The nanobody in this study covered a surface built mostly from β-strands of CcmA, a bactofilin-family protein from Fibrobacter. A patch of isoleucines lay there beside exposed acidic and basic side chains, with loops at the margins.

Target sequence, possibly a single domain of the protein: MASKNEQEFTQVGRSVQVNGDIAGKTDLRIAGKVYGNVFIDGELILEKLAIIEGDVKCGTAILAGAIKGNVECNGKLILQDNAKIIGNVKAEQLVINEGAIFQGACDMNETPAGKKEKQSTTSIK

Starting nanobody: QVQLVESGGGLVQAGGSLRLSCAASGSISSILIWGWYRQAPGKQRELVAAITLAGRLKYADSVKGRFTLSRDNAKNTVYLQMNSLKPEDTAVYYCNVYADGEYWGQGTQVTVSS

Structure prediction before any mutation:
């Protein structure tokens, strides 16, 4: 029988600052600050006011905070309102909500034939 | 600030069904995760089911196949359909929203009699 008391996710609290890389086979919620890379295989949720300065690799991402660095998702990347990315993005799908700021190039994982190599998506206001 | 209004709890016989509802208002565009936790007397609060903004669903192993979480974005509501209820499902069920902070409903009692 699987445990009934397991915590389903790993999180970095609002008051926490990480100086170094985070890596693992997990989903991850970040409310604090990370000065380093974040390499996970699950879903990254970056909360409002949270900051990552470093590169990110993940399965999917929901960003309400700020990233200064490159972001690579195997799937969907959602920029919530007032989220900020300064850096390049590689993802299969990119959703940019009103008020988000994205400064960099976007490469959505291409299907064969006819798909352009790069697509830049500006903030929609 | 997110406000949560829960409904649907009650007393039901084993094998029966209930549907819990949780309607959200306020800063709902900031919701990242929405779901249900439960707490039985003398036990730790545990996740029952959650859905993320990206559409990923998580269920506790003990409820898989019996409970279904769904989200109606037009009504800003999540539903927890609870089928094949067992006495072990007896608990206070809490709606939970993770957004610009964490918000909890007041809880609704679900009692499953044998």
């Amino acid at each position: 029988m699987a445990s009934k008391n397991e915590q389903e996710f790993t999180q970095v609290g609002r008051s926490v600052q990480v100086n170094g890389d985070i890596a693992g086979k997990t989903d991850l919620r970040i409310a604090g600050k990370v000065y380093g890379n974040v390499f996970i295989d699950g879903e990254l949720i970056l909360e409002k006011l949270a900051i990552i300065e470093g590169d990110v690799k993940c399965g999917t991402a929901i960003l309400a905070g700020a990233i200064k660095g490159n972001v690579e998702c195997n799937g969907k990347l959602i920029l919530q309102d007032n989220a900020k990315i300064i850096g390049n993005v590689k993802a299969e799908q990119l959703v940019i909500n009103e008020g988000a700021i994205f400064q960099g190039a976007c490469d959505m994982n291409e299907t064969p034939a006819g798909k352009k190599e790069k697509q830049s998506t500006t903030s929609i206001k | 600030q997110v406000q949560l209004v829960e409904s649907g709890g009650g007393l039901v016989q084993a094998g029966g069904s209930l549907r819990l509802s949780c309607a959200a208002s306020g800063s709902i565009s900031s919701i990242l995760i929405w779901g249900w936790y439960r707490q039985a007397p003398g036990k730790q609060r545990e996740l029952v089911a959650a859905i993320t903004l990206a559409g990923r669903l998580k269920y506790a192993d003990s409820v898989k196949g019996r409970f279904t979480l769904s989200r109606d974005n037009a009504k800003n509501t999540v539903y927890l359909q609870m089928n094949s209820l067992k006495p072990e499902d007896t608990a206070v069920y809490y709606c939970n929203v993770y957004a610009d902070g964490e918000y909890w409903g007041q809880g609704t009692q679900v009692t499953v009699s044998s």

Residues are numbered sequentially along each chain, not by an antibody convention. All structures and changes in binding described here were computed, and none was observed in an experiment.

In the starting model, the binder's CDR1 lay against target Arg29, Ile45 and Gln80. CDR2 covered target Ile62 and Ile78 and made polar contacts with Asp27 and Glu43, while CDR3 reached target Arg29 and Glu47. Each step made several replacements in the current lead, initially the starting nanobody, and they were kept only if the variant surpassed it.

Step 1 was S29A/L53M/Y98D. The backbone of binder Ser29 had hydrogen-bonded to target Gln80, Leu53 had rested on Ile62, Ile78 and Gln80, and Tyr98 had lain against Arg29 and Glu47, hydrogen-bonding to the latter. The replacements were predicted to make the binder less sticky toward the target. No reliable pose emerged, so new contacts could not be assigned. Aspartate may have been a poor substitute for an aromatic ring, particularly near the target's acidic Glu47.

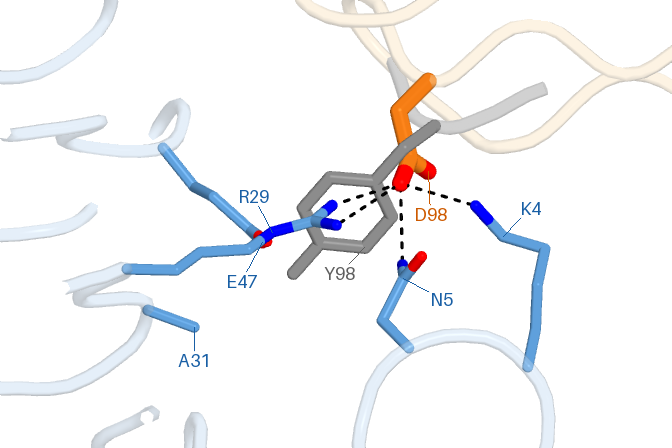
Y98D near target Arg29 and Glu47, with the old side chain in gray, the new one in orange and target residues in blue. Here and below, any dashes link polar atoms that lie close in one sampled model; the discussion ignores those that don't recur across predictions.

Step 2 was T52N/R56T/Y98I. Binder Thr52 had hydrogen-bonded to target Glu43, Arg56 had touched that glutamate and formed a salt bridge with Asp27, and Tyr98 had met Arg29 and Glu47. With these replacements present, the binder's modelled hold loosened. Its placement was uncertain, but threonine could not supply arginine's positive charge, which was one plausible cost.

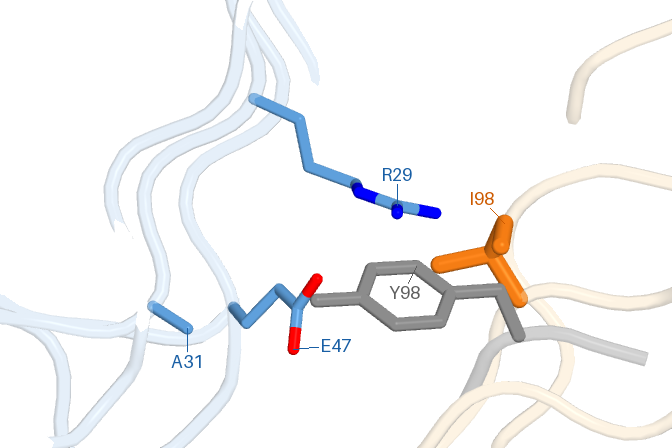
Y98I beside target Arg29, Ala31 and Glu47.

Step 3, S29L/T52N, altered the binder residues that had hydrogen-bonded to target Gln80 and Glu43. The pair was expected to leave the nanobody binding far less tightly, and no dependable complex was found. Leucine retains the backbone groups that serine had used, so suspicion fell more naturally on asparagine, whose larger side chain may have fitted badly against Glu43.

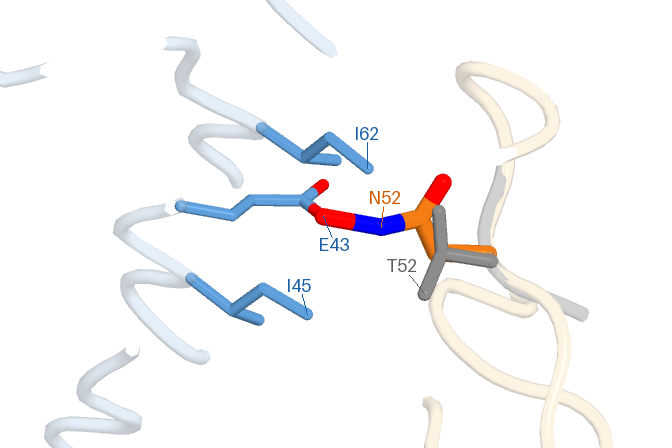
T52N with target Glu43, Ile45 and Ile62.

Step 4 was I33E/L53K/K58Y. Binder Ile33 had packed against target Arg29 and Ile45, Leu53 had covered the isoleucine patch, and Lys58 had paired with Asp27. In the prediction, this binder gripped the target much worse. The model could not place it with confidence. Putting a charge on the hydrophobic patch and removing a salt bridge were both possible causes.

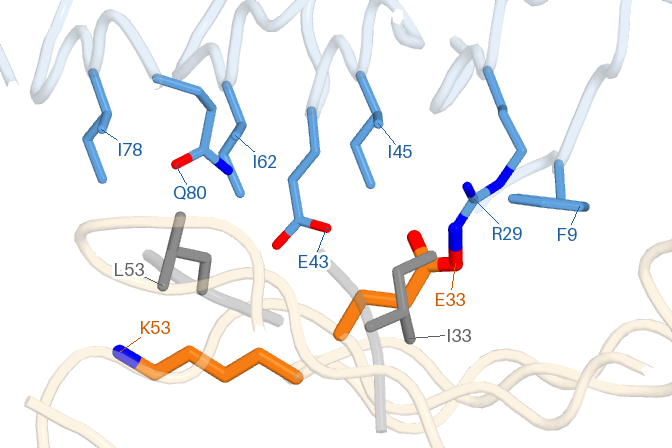
I33E and L53K among target Arg29, Ile45, Ile62 and Ile78.

Step 5 was L32Y/A54F/Y98E. Binder Leu32 had touched target Ile45 and Gln80, Ala54 had touched Ile62, and Tyr98 had met Arg29 and Glu47. The computed consequence for complex formation was a large loss. The binding geometry was unresolved, and no single replacement could be blamed, although Glu98 may have been repelled by target Glu47.

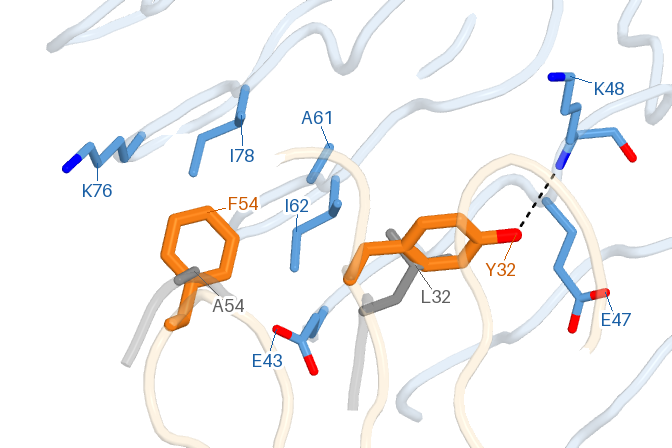
L32Y and A54F with target Glu47, Ile62, Lys76 and Ile78.

Step 6, T52F/D100Y, replaced the binder's hydrogen-bond partner for target Glu43 and an aspartate that had only grazed target Arg14 and Lys48. The modelled binder became much less sticky and had no well-defined position. Phenylalanine lacks a hydroxyl and needs far more room than threonine, so it probably suited position 52 poorly.

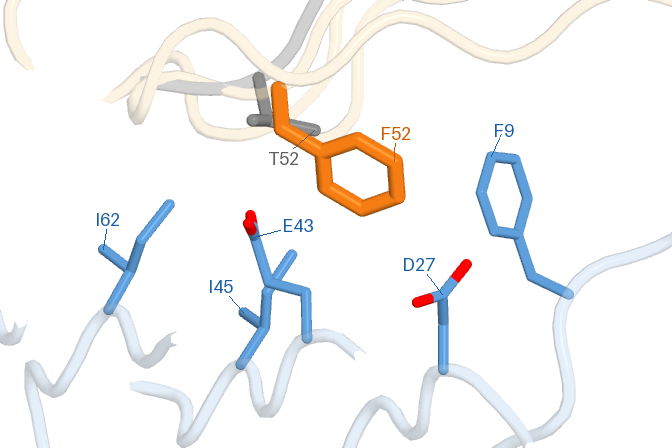
T52F near target Asp27, Glu43 and Ile45.

Step 7 was I33L/A99S. Binder Ile33 had leaned on target Arg29 and Ile45, whereas Ala99 had made no lasting contact. Once both replacements were present, the predicted hold weakened. No trustworthy pose was obtained, and the earlier contacts did not explain why such conservative changes mattered.

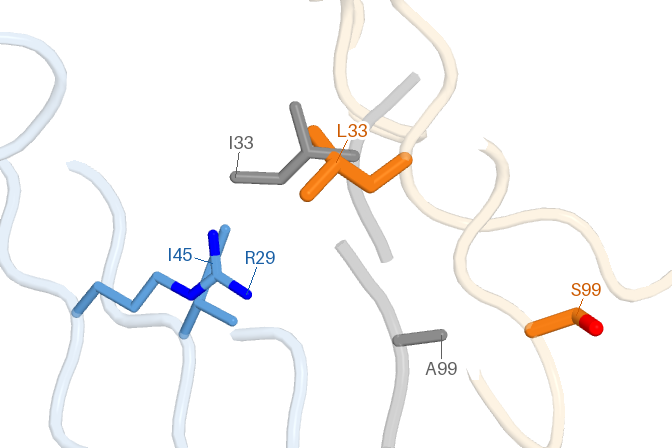
I33L beside target Arg29 and Ile45.

Step 8 was I33E/A54L. Binder Ile33 had offered target Arg29 and Ile45 only hydrocarbon, and the methyl group of Ala54 had reached Ile62. The replacements were predicted to leave the nanobody binding more tightly, and this variant became the current lead. Glu33 formed a salt bridge with target Arg29, while Leu54 extended across Ile62, Lys76 and Ile78. Binder Leu32 gained contact with target Ala64, and Tyr98 lost Glu47. Charge pairing and fuller hydrophobic coverage could each have helped. Because I33E had also appeared in step 4, its companions there became the likelier culprits.

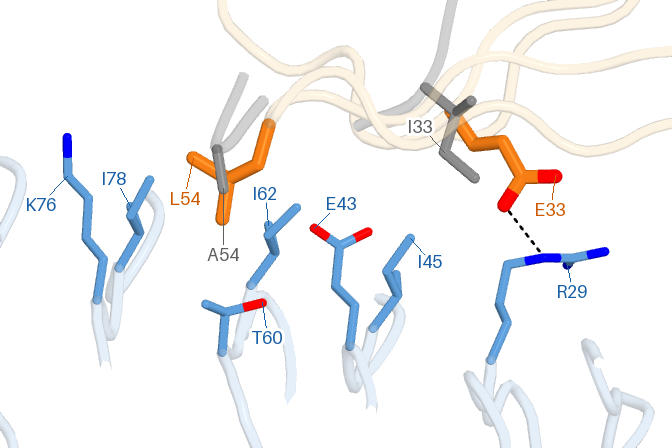
A54L and I33E with target Arg29, Ile45, Ile62, Lys76 and Ile78.

Step 9 was T52D/R56N. In the new lead, binder Thr52 had hydrogen-bonded to target Glu43 and touched Ile45, and Arg56 had lain along Glu43 and bridged to Asp27. The variant's computed grip was far worse, with no convincing pose. Adding a negative charge and removing a positive one probably made CDR2 a poor match for these acidic target residues.

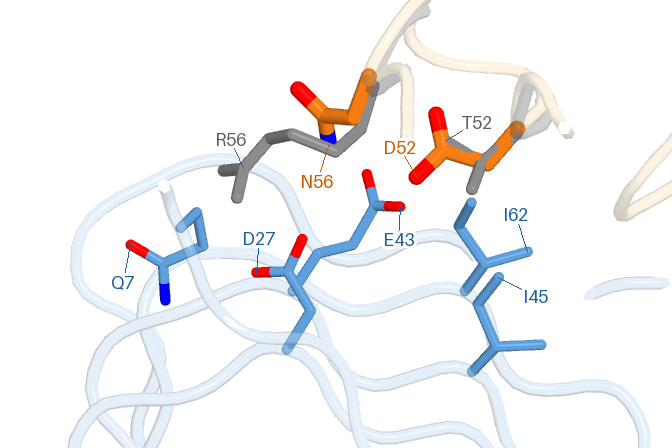
R56N and T52D laid onto the earlier design's pose, near target Asp27 and Glu43.

Step 10 was L53D/R56I/Y98R. Binder Leu53 had contacted target Ile62 and Gln80, Arg56 had paired with Asp27, and Tyr98 had packed against and hydrogen-bonded to Arg29. The predicted effect on complex formation was a heavy loss. The pose was undetermined, but each replacement carried a risk: a carboxylate against hydrocarbon, a missing salt bridge, and one arginine facing another.

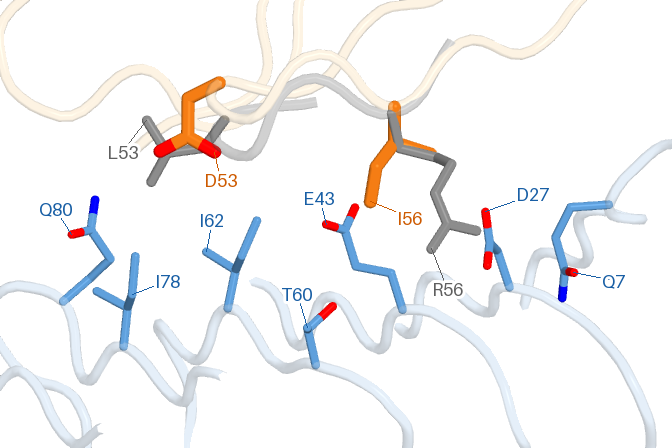
R56I and L53D superimposed on the earlier design's pose, with target Asp27, Glu43 and Ile62.

Step 11 was T52S/K58R. Binder Thr52 had pressed against target Glu43 and Ile45 while hydrogen-bonding to the glutamate, and Lys58 now lay on Phe9, near the like charge of Arg29. The pair rendered the binder much stickier in the model, and both replacements entered the current lead. Ser52 kept the hydrogen bond without threonine's packing, Arg58 had the same neighbors as lysine, and binder Leu47 left target Phe9. These contacts did not explain so large a gain. Removing threonine's methyl group may have eased crowding, but the effect was not isolated.

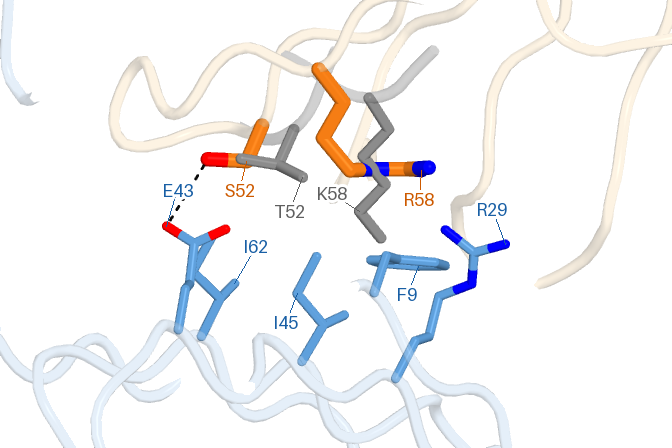
T52S and K58R with target Phe9, Arg29, Glu43 and Ile45.

Step 12 was S52D/L54V. Binder Ser52 had hydrogen-bonded to target Glu43, and Leu54 had spanned Ile62, Lys76 and Ile78. With the pair in place, the expected hold loosened greatly. The binder took a different pose, with Asp52 on target Ile51 and Val54 against Ala66, Lys68, Lys84 and Ile86, its backbone hydrogen-bonded to Lys84. Repulsion from Glu43 and valine's shorter reach may have disfavored the original site.

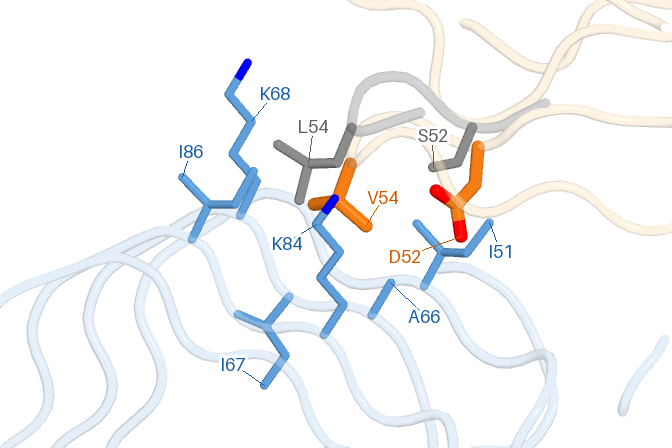
L54V and S52D near target Ile51, Ala66, Lys84 and Ile86, with the old binder laid onto the new pose.

Step 13 was L32Y/L54R. Binder Leu32 had nestled among target Ile45, Glu47, Ala64 and Gln80, and Leu54 had covered Ile62, Lys76 and Ile78. The variant was predicted to bind much less tightly and could not be docked reliably. Arginine would have brought a positive charge toward target Lys76, and Tyr32, shared with step 5, may have been too bulky.

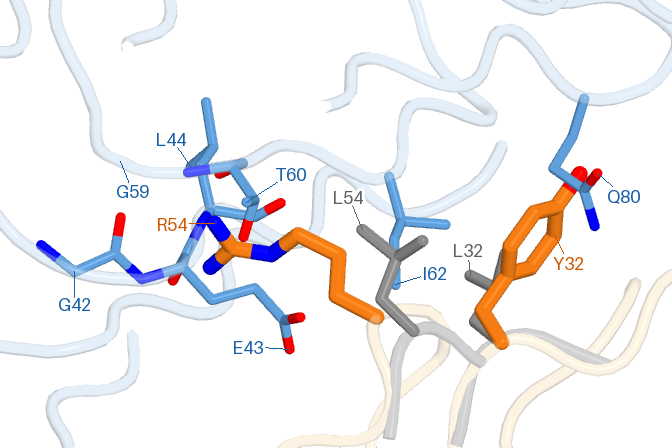
L32Y and L54R placed on the earlier design's pose, near target Glu43, Ile62 and Gln80.

Step 14, S52H/L53R, changed the binder's hydroxyl partner for target Glu43 and the leucine resting on Ile62. The modelled grip was much worse, and the arrangement of the complex was unclear. Histidine probably needed more room than position 52 offered, while arginine would have been costly to bury against isoleucine.

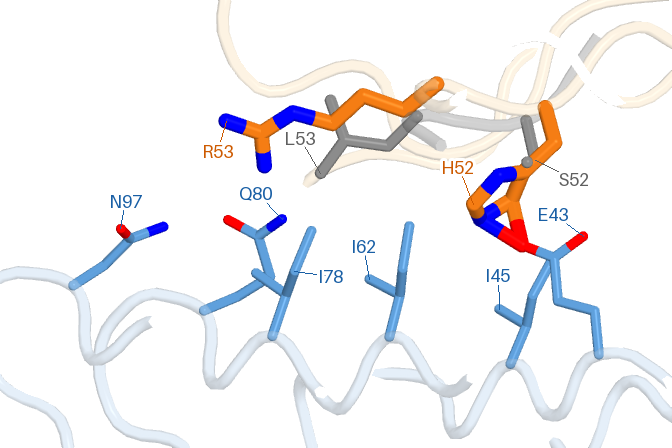
S52H and L53R with target Glu43, Ile45, Ile62 and Ile78.

Step 15 was L53Q/R58M. Binder Leu53 had touched target Ile62, and Arg58 had lain on Phe9 close to Arg29. For complex formation, the computed result was a large loss, without a credible pose. Methionine removed a possible repulsion, but any benefit was apparently outweighed, perhaps by glutamine's polarity on the hydrophobic patch or by the loss of positive charge from CDR2.

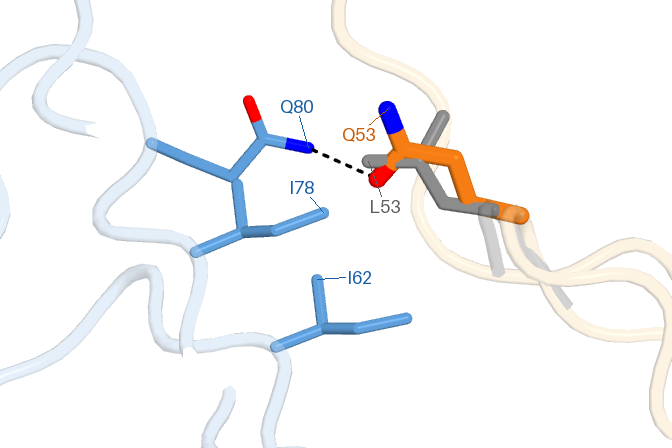
L53Q beside target Ile62, Ile78 and Gln80.

Step 16 was L32R/R58Y. Binder Leu32 had contacted target Ile45, Glu47, Ala64 and Gln80, and Arg58 had rested on Phe9. The replacements made the binder far less sticky in the prediction. Yet Arg32 kept leucine's neighbors, reached Ile62, formed a salt bridge with Glu47 and hydrogen-bonded to Gln80. Tyr58 stayed on Phe9, while binder Ser29 lost its backbone bond to Gln80. The contacts did not account for the decline, although new polar bonds do not always repay the cost of stripping water from a charge.

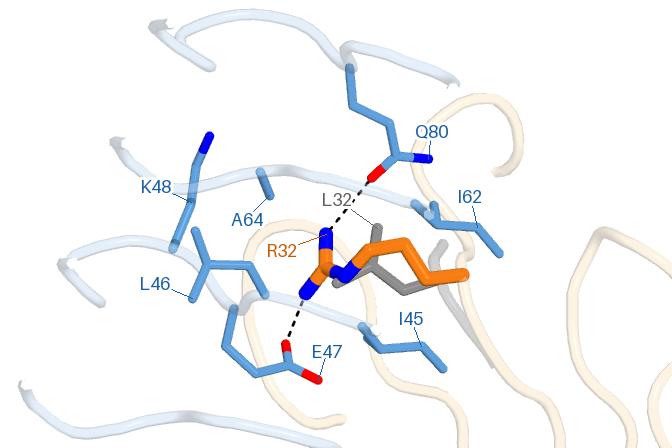
L32R among target Ile45, Glu47, Ile62, Ala64 and Gln80.

Step 17 was L54A/R56F. Binder Leu54 had covered target Ile62, Lys76 and Ile78, and Arg56 had bridged to Asp27 and touched Glu43. With both replaced, the predicted hold slackened sharply. In a shifted pose, Ala54 no longer reached Ile78, and Phe56 lay on Asp27 and Glu43 without a charge to offer them. Binder Glu33 also approached target Glu43. These changes probably outweighed the contacts that binder Leu53 and Tyr98 gained with target Gln80 and Ile45, respectively.

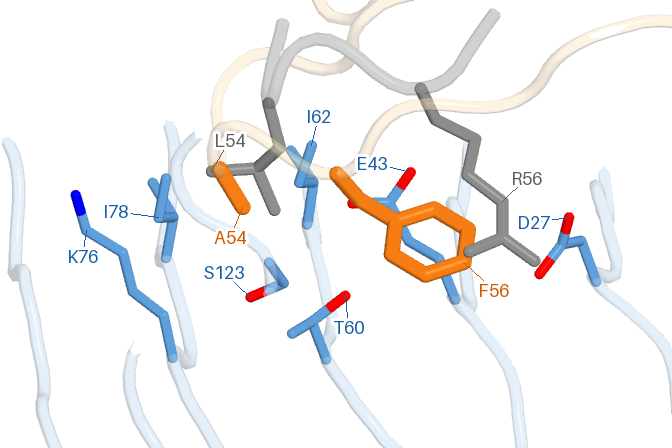
L54A and R56F with target Asp27, Glu43, Ile62, Lys76 and Ile78.

Step 18 was S52T/L53I/R58K. Binder Ser52 had bonded to target Glu43, Leu53 had touched Ile62, and Arg58 had lain on Phe9. The variant was expected to bind far less tightly, and no firm pose was found. It reversed step 11, which probably accounted for much of the loss. Isoleucine, which branches closer to the backbone than leucine, may also have fitted poorly.

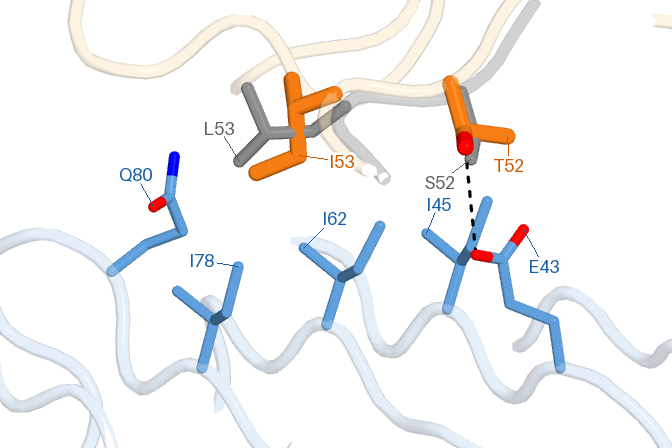
L53I and S52T near target Glu43, Ile45, Ile62 and Ile78.

Step 19 was L54F/R58K/Y98L. Binder Leu54 had spanned target Ile62, Lys76 and Ile78, Arg58 had sat on Phe9 near Arg29, and Tyr98 had packed against and hydrogen-bonded to Arg29. This binder was predicted to grip the target better and became the current lead. The pose shifted, with Phe54 adding target Thr60 to leucine's contacts, Lys58 lying on Phe9 and Asp27 and bridging to Glu43, and Leu98 touching Arg29 and Glu47. Binder Tyr37 gained a hydrogen bond to target Gln11.

There were apparent costs as well. Binder Ser29 lost its bond to target Gln80, Leu32 exchanged Ile45 and Ala64 for Ile62, and Glu33 drew near Glu43. Broader packing and the new salt bridge may have compensated. Phe54 had also been present in step 5, so its value could have depended on the surrounding sequence.

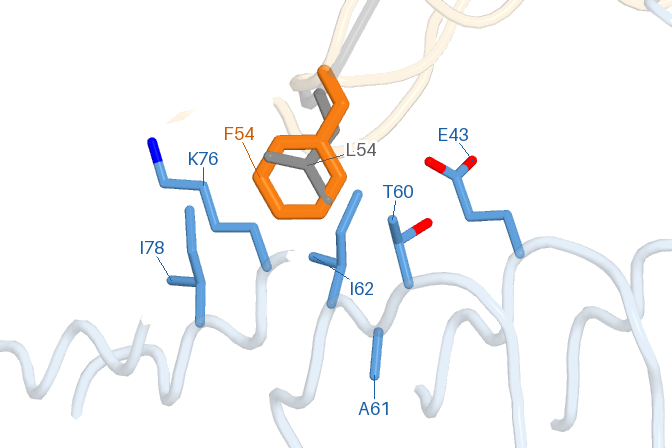
L54F against target Thr60, Ile62, Lys76 and Ile78.

The lead from step 19 was the best design overall. It carried I33E/T52S/A54F/Y98L, with position 58 restored to lysine. Its interface was modelled with confidence, and it was predicted to bind far better than the starting nanobody.

Final nanobody: QVQLVESGGGLVQAGGSLRLSCAASGSISSILEWGWYRQAPGKQRELVAAISLFGRLKYADSVKGRFTLSRDNAKNTVYLQMNSLKPEDTAVYYCNVLADGEYWGQGTQVTVSS

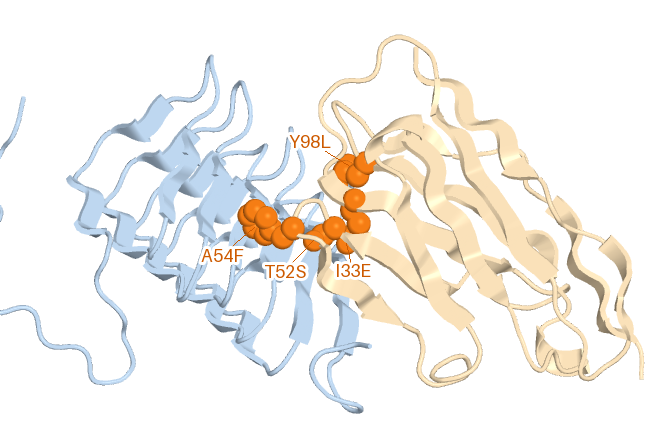
The whole final complex, with the target in pale blue, the binder in pale orange and side chains that differ from the start as orange spheres.

The predictions favored a binder that covered the target's hydrophobic patch and matched the charges beside it, although no replacement was tested alone. Over target Ile62 and Ile78, they favored leucine at binder position 53 and a large nonpolar residue, leucine or phenylalanine, at 54, with Leu32 alongside. Target Glu43 was best met by a small hydroxyl at binder position 52, serine in the best designs. Arg56 supplied a salt bridge to target Asp27, and every lead kept lysine or arginine at 58. Around target Arg29, the final model placed salt bridges from binder Glu33 and Glu102, a hydrogen bond from Asn96 and packing from Leu98. Framework residues Tyr37 and Leu47 extended the interface to target Gln11 and Phe9.

The predictions disfavored variants with a bulky or acidic residue at binder position 52, a charge at 53, 54 or 98, tyrosine or arginine at 32, or no positive charge at 56 or 58. Even methionine and isoleucine at 53 appeared only in designs predicted to bind worse, suggesting that the patch required the right shape as well as nonpolar chemistry.